User: The target is a DUF1127 domain-containing protein from Rhodobacterales, possibly just one domain of it. Its sequence is MAYANITEHLGHGLTARIRTALDAYKAARTQRAEYRRTVDELSNLSDRELTDLGLGRYDIPEVARRHVYGH
The starting antibody Fv is VH: QVQLQESGPGLVKPSETLSLTCSVSGASISGRNLIWIRQPAGKGLEWIGRFGRFGVIRYNPSLRSRVTMSVDTSKNQFSLKLTSVTAADTAVYYCARDGKEYPSGSGLGYWGQGTLVTVSS VL: DIQMTQSPATLSASVGDRVSITCRASQSIDDYLAWYQQKPGKAPKLLIYKASTLQSGVPSRFSGSGSGSEFTLTISSLQPDDFAIYYCQQSFGGRYTFGQGTKVEIK

Computed backbone of the complex, before any changes:
């Protein structure tokens, strides 16, 4: 019956959309965690280590953002 | 143990792009300062660029408009592209890496053997 | 950018001599200074880093001194194996500049 087939297609489509949303959420969580980790690593560097990289401490957020997000 | 090896074409035509790859064995390049340097025949050393930790790149200002460095950690390689070459770009090209000691700034402890790149018609 | 001026350009000395090479920076670079030895047809070899720290495997007759803007490489007793060109190199702020080199000739 066409009604049963429509119900099955809607169920598959909804399940696929939920999985896609969960995958996007997991990816965003992973990037935010990596960003925080990168900021922590940079912040724990000594002034000498930052100078070796050519950075001041005010550069850390921008460098971490480019490192994790690519822009 | 740690070994660096330059590879790429030894002859490049004027106005074209010079491309070199440094292959590293014996240690990961991740988290290290990765450097390109060149030396024209009978002349001194000139650094080209450095790919540092966290992807912080610095280029020689005189070459900045023509130079790009890239890293492929899965192949343990880093690369150099120099565009719009002229005879003045003829040199021995070296890749190098910082020493074993952390933090960085321990000098360039590891060098490739160098590869001659000639820019000629 | 930071300029590195090296002197002398050429140094002639006898085996056993004490020789010194100087390197001056156009601005303070703290101790971000390295010294290299290069023999014909070979890549440079790191001798000294952080102005005065001897690289592993380098003979103790080599020493480095200085900080800020003036640095010296000293060979306390010149050996035949020390015939080479020597370069200083700064790394302050993640930018690198080499001196023009000093050729050491053995009489």
């Amino acid at each position: 019956m066409a009604y049963a087939n429509i119900t099955e297609h809607l169920g598959h489509g909804l399940t696929a959309r939920i999985r896609t949303a969960l995958d996007a959420y997991k990816a965003a969580r992973t990037q935010r965690a990596e960003y925080r980790r990168t900021v922590d690593e940079l912040s724990n560097l000594s002034d000498r280590e930052l100078t070796d990289l050519g950075l001041g401490r005010y550069d850390i957020p921008e460098v971490a953002r480019r490192h994790v997000y690519g822009h | 143990q740690v070994q660096l090896q330059e590879s790429g074409p030894g002859l490049v035509k004027p106005s074209e792009t010079l491309s070199l790859t440094c292959s590293v064995s014996g240690a990961s390049i991740s988290g290290r300062n990765l450097i390109w340097i060149r030396q024209p025949a009978g002349k001194g050393l000139e650094w080209i660029g450095r790919f540092g930790r966290f992807g912080v790149i610095r280029y020689n200002p005189s070459l900045r408009s023509r130079v790009t460095m890239s890293v492929d950690t899965s192949k343990n390689q880093f690369s150099l592209k120099l565009t719009s070459v002229t005879a003045a770009d003829t040199a021995v090209y070296y890749c190098a890496r910082d020493g074993k000691e952390y933090p960085s700034g321990s000098g360039l402890g590891y060098w490739g053997q160098g590869t001659l790149v000639t820019v000629s018609s | 950018d930071i300029q590195m001026t090296q002197s002398p350009a050429t140094l002639s000395a006898s085996v056993g001599d004490r020789v010194s090479i100087t390197c001056r920076a156009s601005q303070s670079i703290d101790d971000y200074l390295a010294w290299y030895q290069q023999k014909p047809g070979k890549a440079p070899k790191l001798l000294i880093y952080k102005a005065s720290t001897l690289q592993s495997g380098v003979p103790s007759r080599f020493s480095g001194s200085g900080s800020g803007s003036e640095f010296t490489l000293t060979i306390s007793s010149l050996q035949p194996d020390d015939f080479a060109i020597y370069y200083c190199q700064q790394s302050f702020g993640g930018r690198y500049t080499f001196g023009q080199g000093t050729k050491v000739e053995i009489k």
Where is the site?

Model: It spans helical target residues from T38 to H67, plus loop residues G54 and L55. Heavy-chain CDR-H2 faces a largely hydrophobic patch, while the light chain meets target R48, T51 and D52. Numbering is sequential along each chain. All structures and binding outcomes here are computed, not measured.

User: Does heavy-chain F54Y bind more tightly or more loosely than the start?

Model: More loosely, the prediction says. F54 rests against target T38, E41, L42 and H67. Tyrosine adds only a hydroxyl, but the variant has no reliable placement to show why that matters.

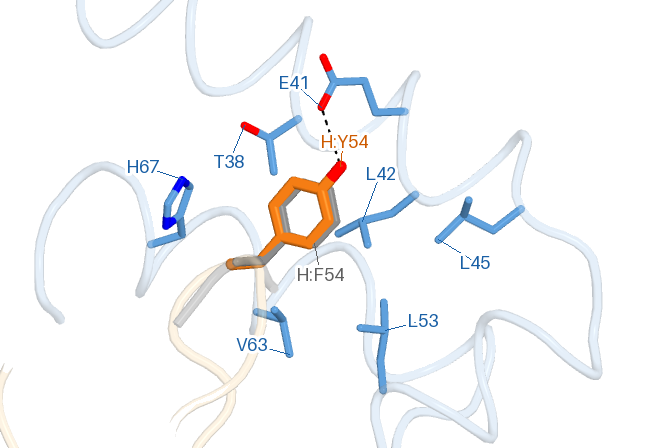
Heavy-chain F54Y near target T38, E41, L42 and H67, with the old side chain gray, the new one orange and target residues blue. Throughout, dashed lines are the polar contacts of just the one model drawn; a bond that most other predictions lack is treated as absent in the text.

User: Is binding more or less avid with heavy-chain R53F and F54H plus light-chain F92Q?

Model: Less avid, as modelled, with an uncertain pose. R53 only grazes target L45 and L53, but both phenylalanines make nonpolar contacts, F92 with target T51. Polar replacements may weaken these.

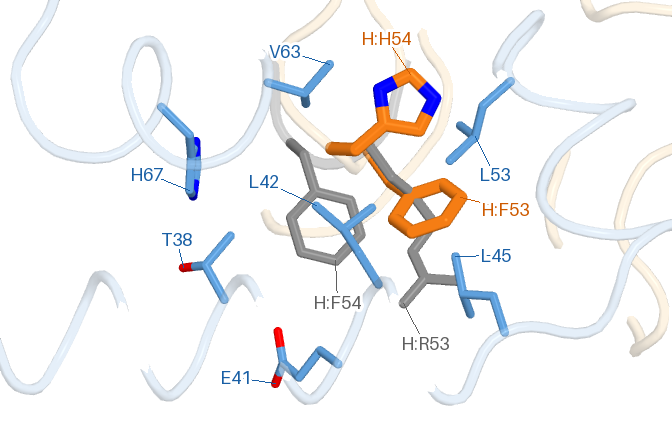
Heavy-chain F54H and R53F, overlaid on the earlier pose, near target L42, L45 and L53.

User: Does heavy-chain G105S compromise binding?

Model: Yes, it is predicted to. G105 brushes target R48 and D52. Serine adds bulk and restricts the backbone, but with the pose unresolved, the cause is unclear.

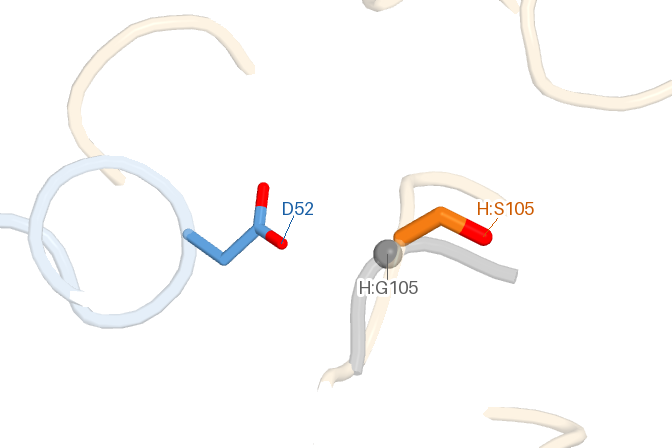
Heavy-chain G105S beside target D52.

User: Would heavy-chain F54R and Y102G with light-chain G93D raise or lower binding?

Model: Lower it sharply, by prediction, leaving no dependable pose. Y102 has no lasting contact, but G93 shares a backbone hydrogen bond with target T51, and arginine brings charge to F54's patch. Either could be costly.

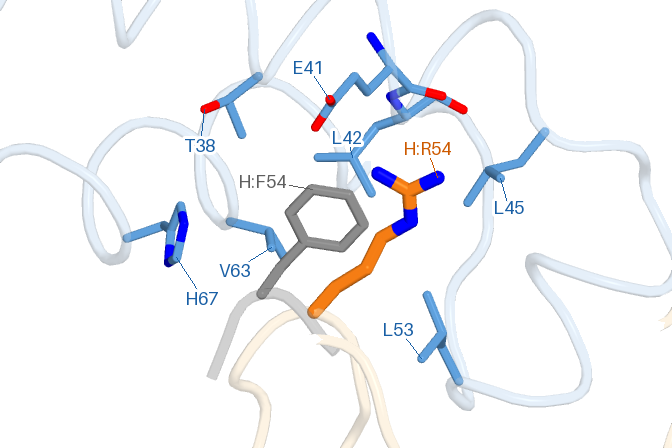
Heavy-chain F54R, overlaid on the earlier pose, near target T38, E41 and L42.

User: Does heavy-chain F54V improve recognition?

Model: No, predicted recognition worsens and the placement is doubtful. Valine is hydrophobic but probably too short to reach from target L42 to H67 as the ring does.

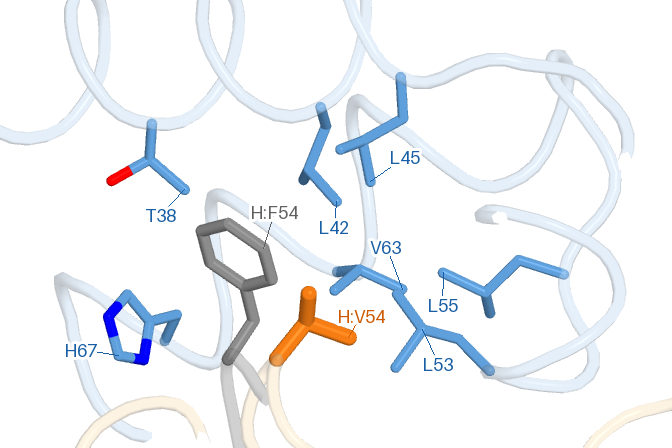
Heavy-chain F54V, overlaid on the earlier pose, near target L42, V63 and H67.

User: Is binding tighter or looser with heavy-chain G55D?

Model: Tighter, as computed. Glycine makes no steady contact, whereas aspartate hydrogen-bonds to target H67. That new polar partner plausibly outweighs the lost contact between heavy-chain P103 and target E49. This variant becomes the baseline.

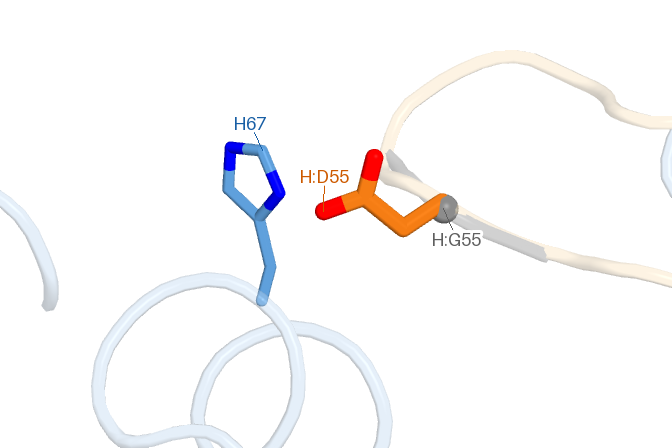
Heavy-chain G55D beside target H67.

User: Do heavy-chain R50W, F54R and D55L bind more or less avidly than that baseline?

Model: Far less avidly, in the prediction, and without a clear pose. R50 hydrogen-bonds to the backbone of target D52 and L53, which tryptophan is unlikely to reproduce. The F54 ring and D55's bond to target H67 go too, so blame cannot be divided.

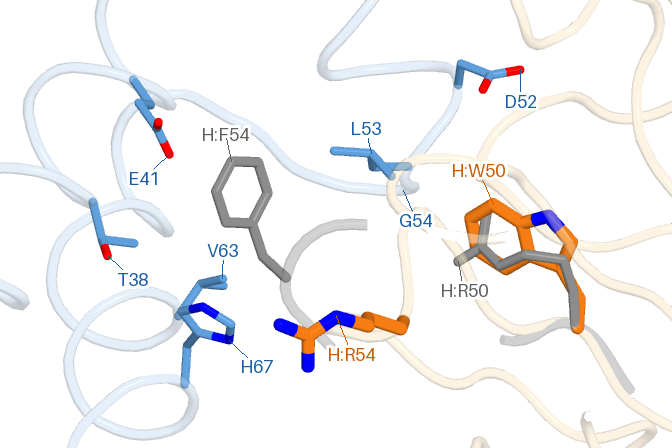
Heavy-chain F54R and R50W, overlaid on the earlier pose, near target E41, D52 and L53.

User: Does heavy-chain D55Y with light-chain F92S and G93L compromise binding?

Model: Yes, severely, as modelled, and the pose is unsettled. The edits remove target H67's aspartate partner and the ring against target T51, while leucine may crowd G93's backbone bond.

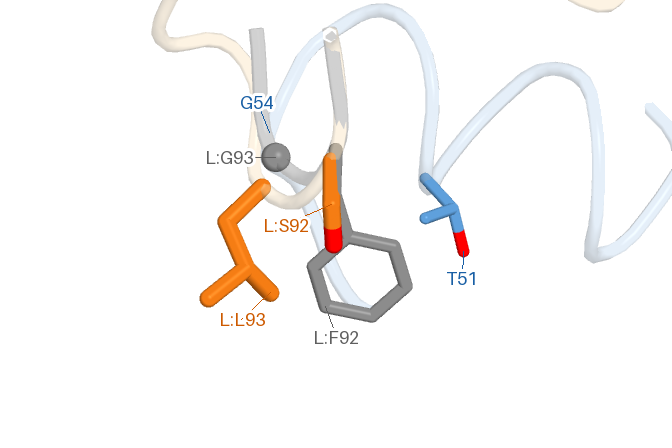
Light-chain G93L and F92S, overlaid on the earlier pose, near target T51 and G54.

User: Would heavy-chain D55Y and S104Y with light-chain Y32N raise or lower binding?

Model: A large drop is expected, with no trustworthy placement. Besides D55's bond, this risks S104's hydrogen bonds to target R48 and E49. Y32 bonds to the R48 backbone and lies across R48, T51 and D52, a surface asparagine probably cannot cover.

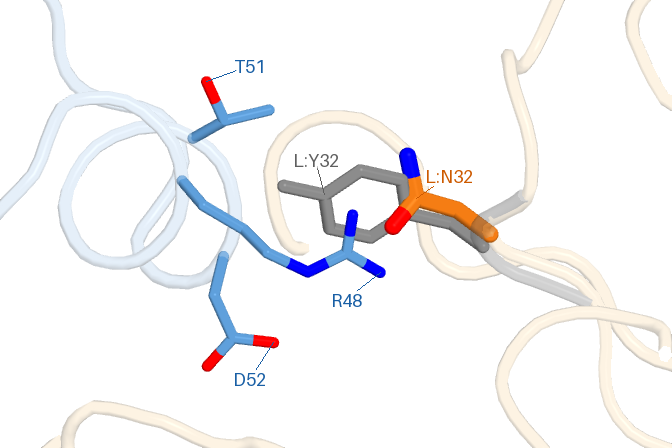
Light-chain Y32N, overlaid on the earlier pose, near target R48, T51 and D52.

User: Does recognition improve with heavy-chain F54Q and P103A plus light-chain Y32G?

Model: No, predicted recognition is far worse and the pose is uncertain. P103 has no steady contact in this baseline, so stripping both aromatic rings from the interface seems the likelier cause.

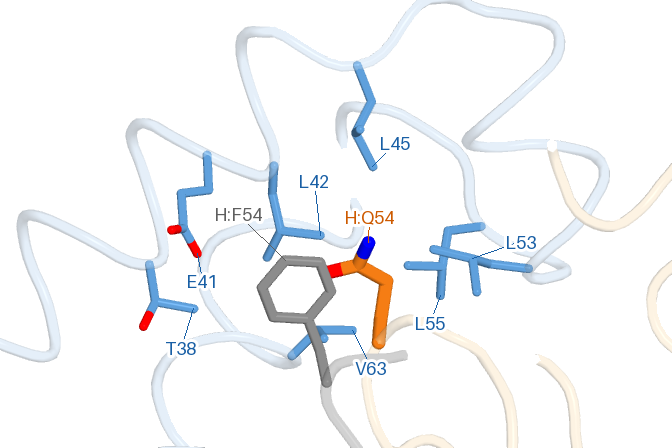
Heavy-chain F54Q, overlaid on the earlier pose, near target T38, E41 and L42.

User: Do heavy-chain R58K and S104G with light-chain F92Y bind more tightly or more loosely?

Model: More tightly, by prediction. Lysine keeps arginine's hydrogen bond to the target G54 backbone and also nestles against that residue. Y92 still covers target T51. G104 gives up serine's hydrogen bonds and only skims target R48 and D52, so those bonds appear dispensable. No edit can be credited alone, and all join the baseline.

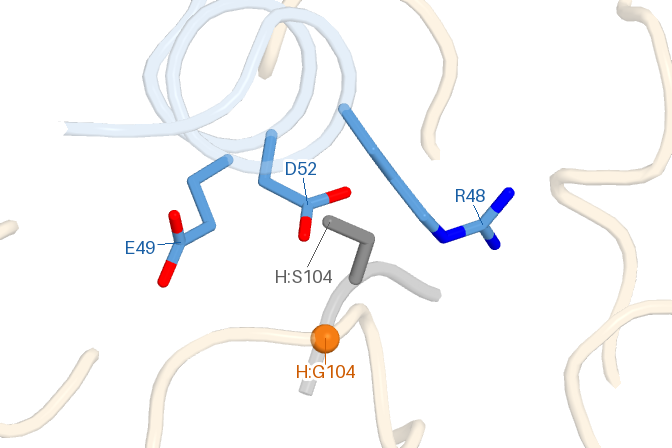
Heavy-chain S104G near target R48, E49 and D52.

User: Is binding more or less avid with heavy-chain V56I and P103D plus light-chain S91N?

Model: Much less avid, as computed. Isoleucine extends valine's contact with target L55 to L53 and V63. Position 103 trades a glancing contact with target E49 for one with R48, and position 91 has no steady contact either way. Heavy-chain K58 stops nestling against target G54, and light-chain K50 against R48. These shifts hardly explain so large a drop.

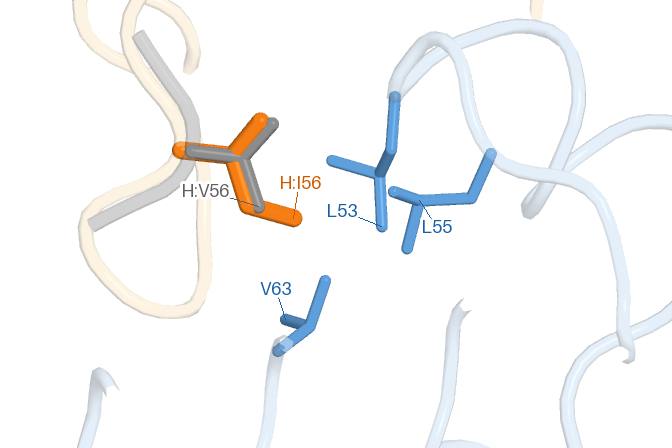
Heavy-chain V56I near target L53, L55 and V63.

User: Does heavy-chain V56I alone compromise binding?

Model: Yes, predicted binding falls, though less steeply. Isoleucine again reaches target L53, L55 and V63, and heavy-chain F54 gains a backbone hydrogen bond to target H67. The contacts do not explain the loss, and more of them need not mean a better fit.

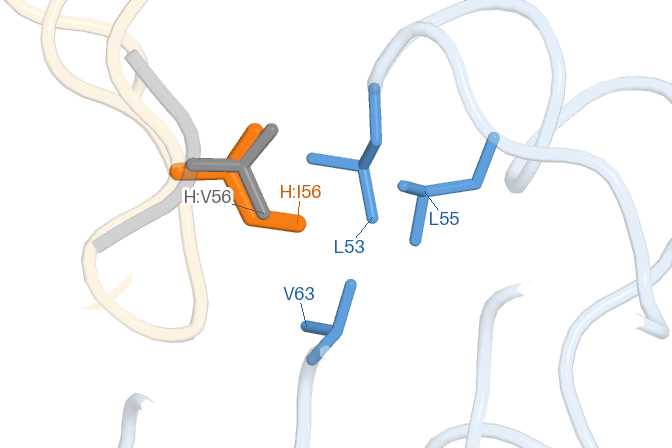
Heavy-chain V56I on its own, beside target L53, L55 and V63.

User: Would heavy-chain G52A, F54Y and G105S raise or lower binding?

Model: Raise it, the prediction says, and all are carried forward. Y54 keeps a ring against target T38, L42 and H67, reaches L53 and hydrogen-bonds to E41. A52 newly grazes target L53, while S105 loses glycine's backbone bond to D52. Light-chain Y32 gains hydrogen bonds to target R48 and D52, though heavy-chain R50 and light-chain K50 lose packing contacts. F54Y and G105S each fared worse alone in earlier steps, so their effects seem to depend on G52A, the intervening edits or each other.

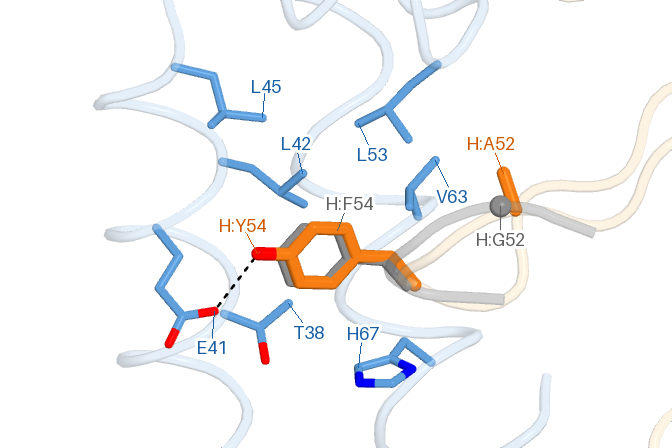
Heavy-chain F54Y and G52A near target E41, L42, L53 and H67.

User: Does heavy-chain Y54N with light-chain D31E and K50Y improve recognition?

Model: No, modelled recognition is far worse, with no reliable pose. K50Y removes a positive charge beside target R48, but glutamate may disturb D31's salt bridge to that arginine, and asparagine sacrifices the ring at 54. The baseline stays.

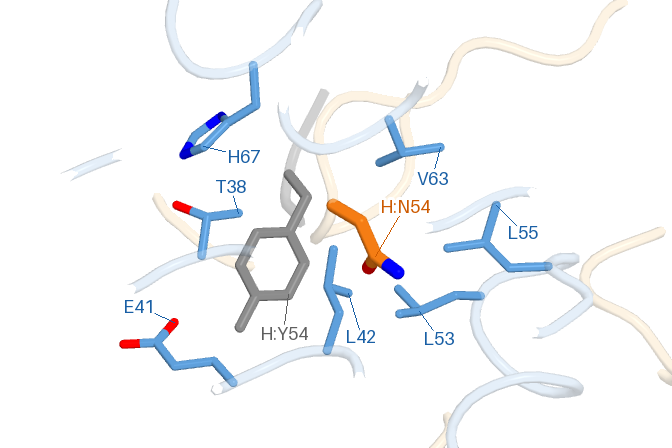
Heavy-chain Y54N, overlaid on the earlier pose, near target E41, L42 and H67.

User: Which design is best overall?

Model: The one carrying heavy-chain G52A, F54Y, G55D, R58K, S104G and G105S with light-chain F92Y. It is predicted to bind far better than the start, with a confidently modelled interface. Its sequence is VH: QVQLQESGPGLVKPSETLSLTCSVSGASISGRNLIWIRQPAGKGLEWIGRFARYDVIKYNPSLRSRVTMSVDTSKNQFSLKLTSVTAADTAVYYCARDGKEYPGSSGLGYWGQGTLVTVSS VL: DIQMTQSPATLSASVGDRVSITCRASQSIDDYLAWYQQKPGKAPKLLIYKASTLQSGVPSRFSGSGSGSEFTLTISSLQPDDFAIYYCQQSYGGRYTFGQGTKVEIK

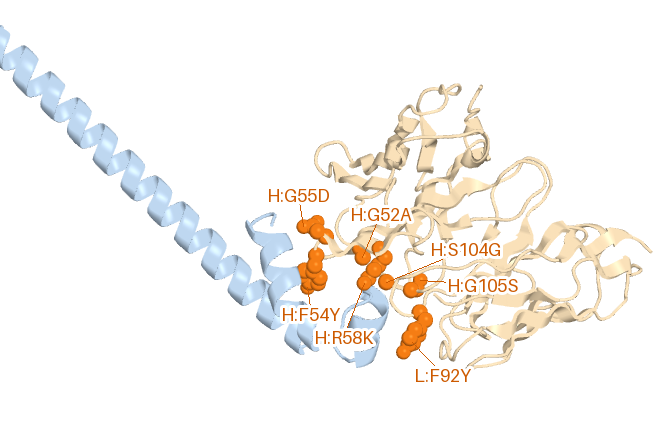
The final complex, with the target pale blue, the binder pale orange and side chains that differ from the start as orange spheres.

User: What does this target want from a binder?

Model: On the heavy chain, the predictions favor a large aromatic ring at 54 against target T38, L42 and H67, with tyrosine only in the right surroundings. They favor aspartate at 55 for target H67 and valine at 56 for target L55. Long hydrogen-bond donors, R50 and K58, hold the target backbone from D52 to G54.

On the light chain, the favored design keeps acidic D31 and aromatic Y32 at target R48, and an aromatic at 92 over target T51.

The predictions argue against isoleucine at heavy-chain 56 and against replacing the large ring at heavy-chain 54. Shrinking light-chain 32 or 92, or enlarging light-chain G93, also looks unfavorable, though that evidence comes only from combined edits.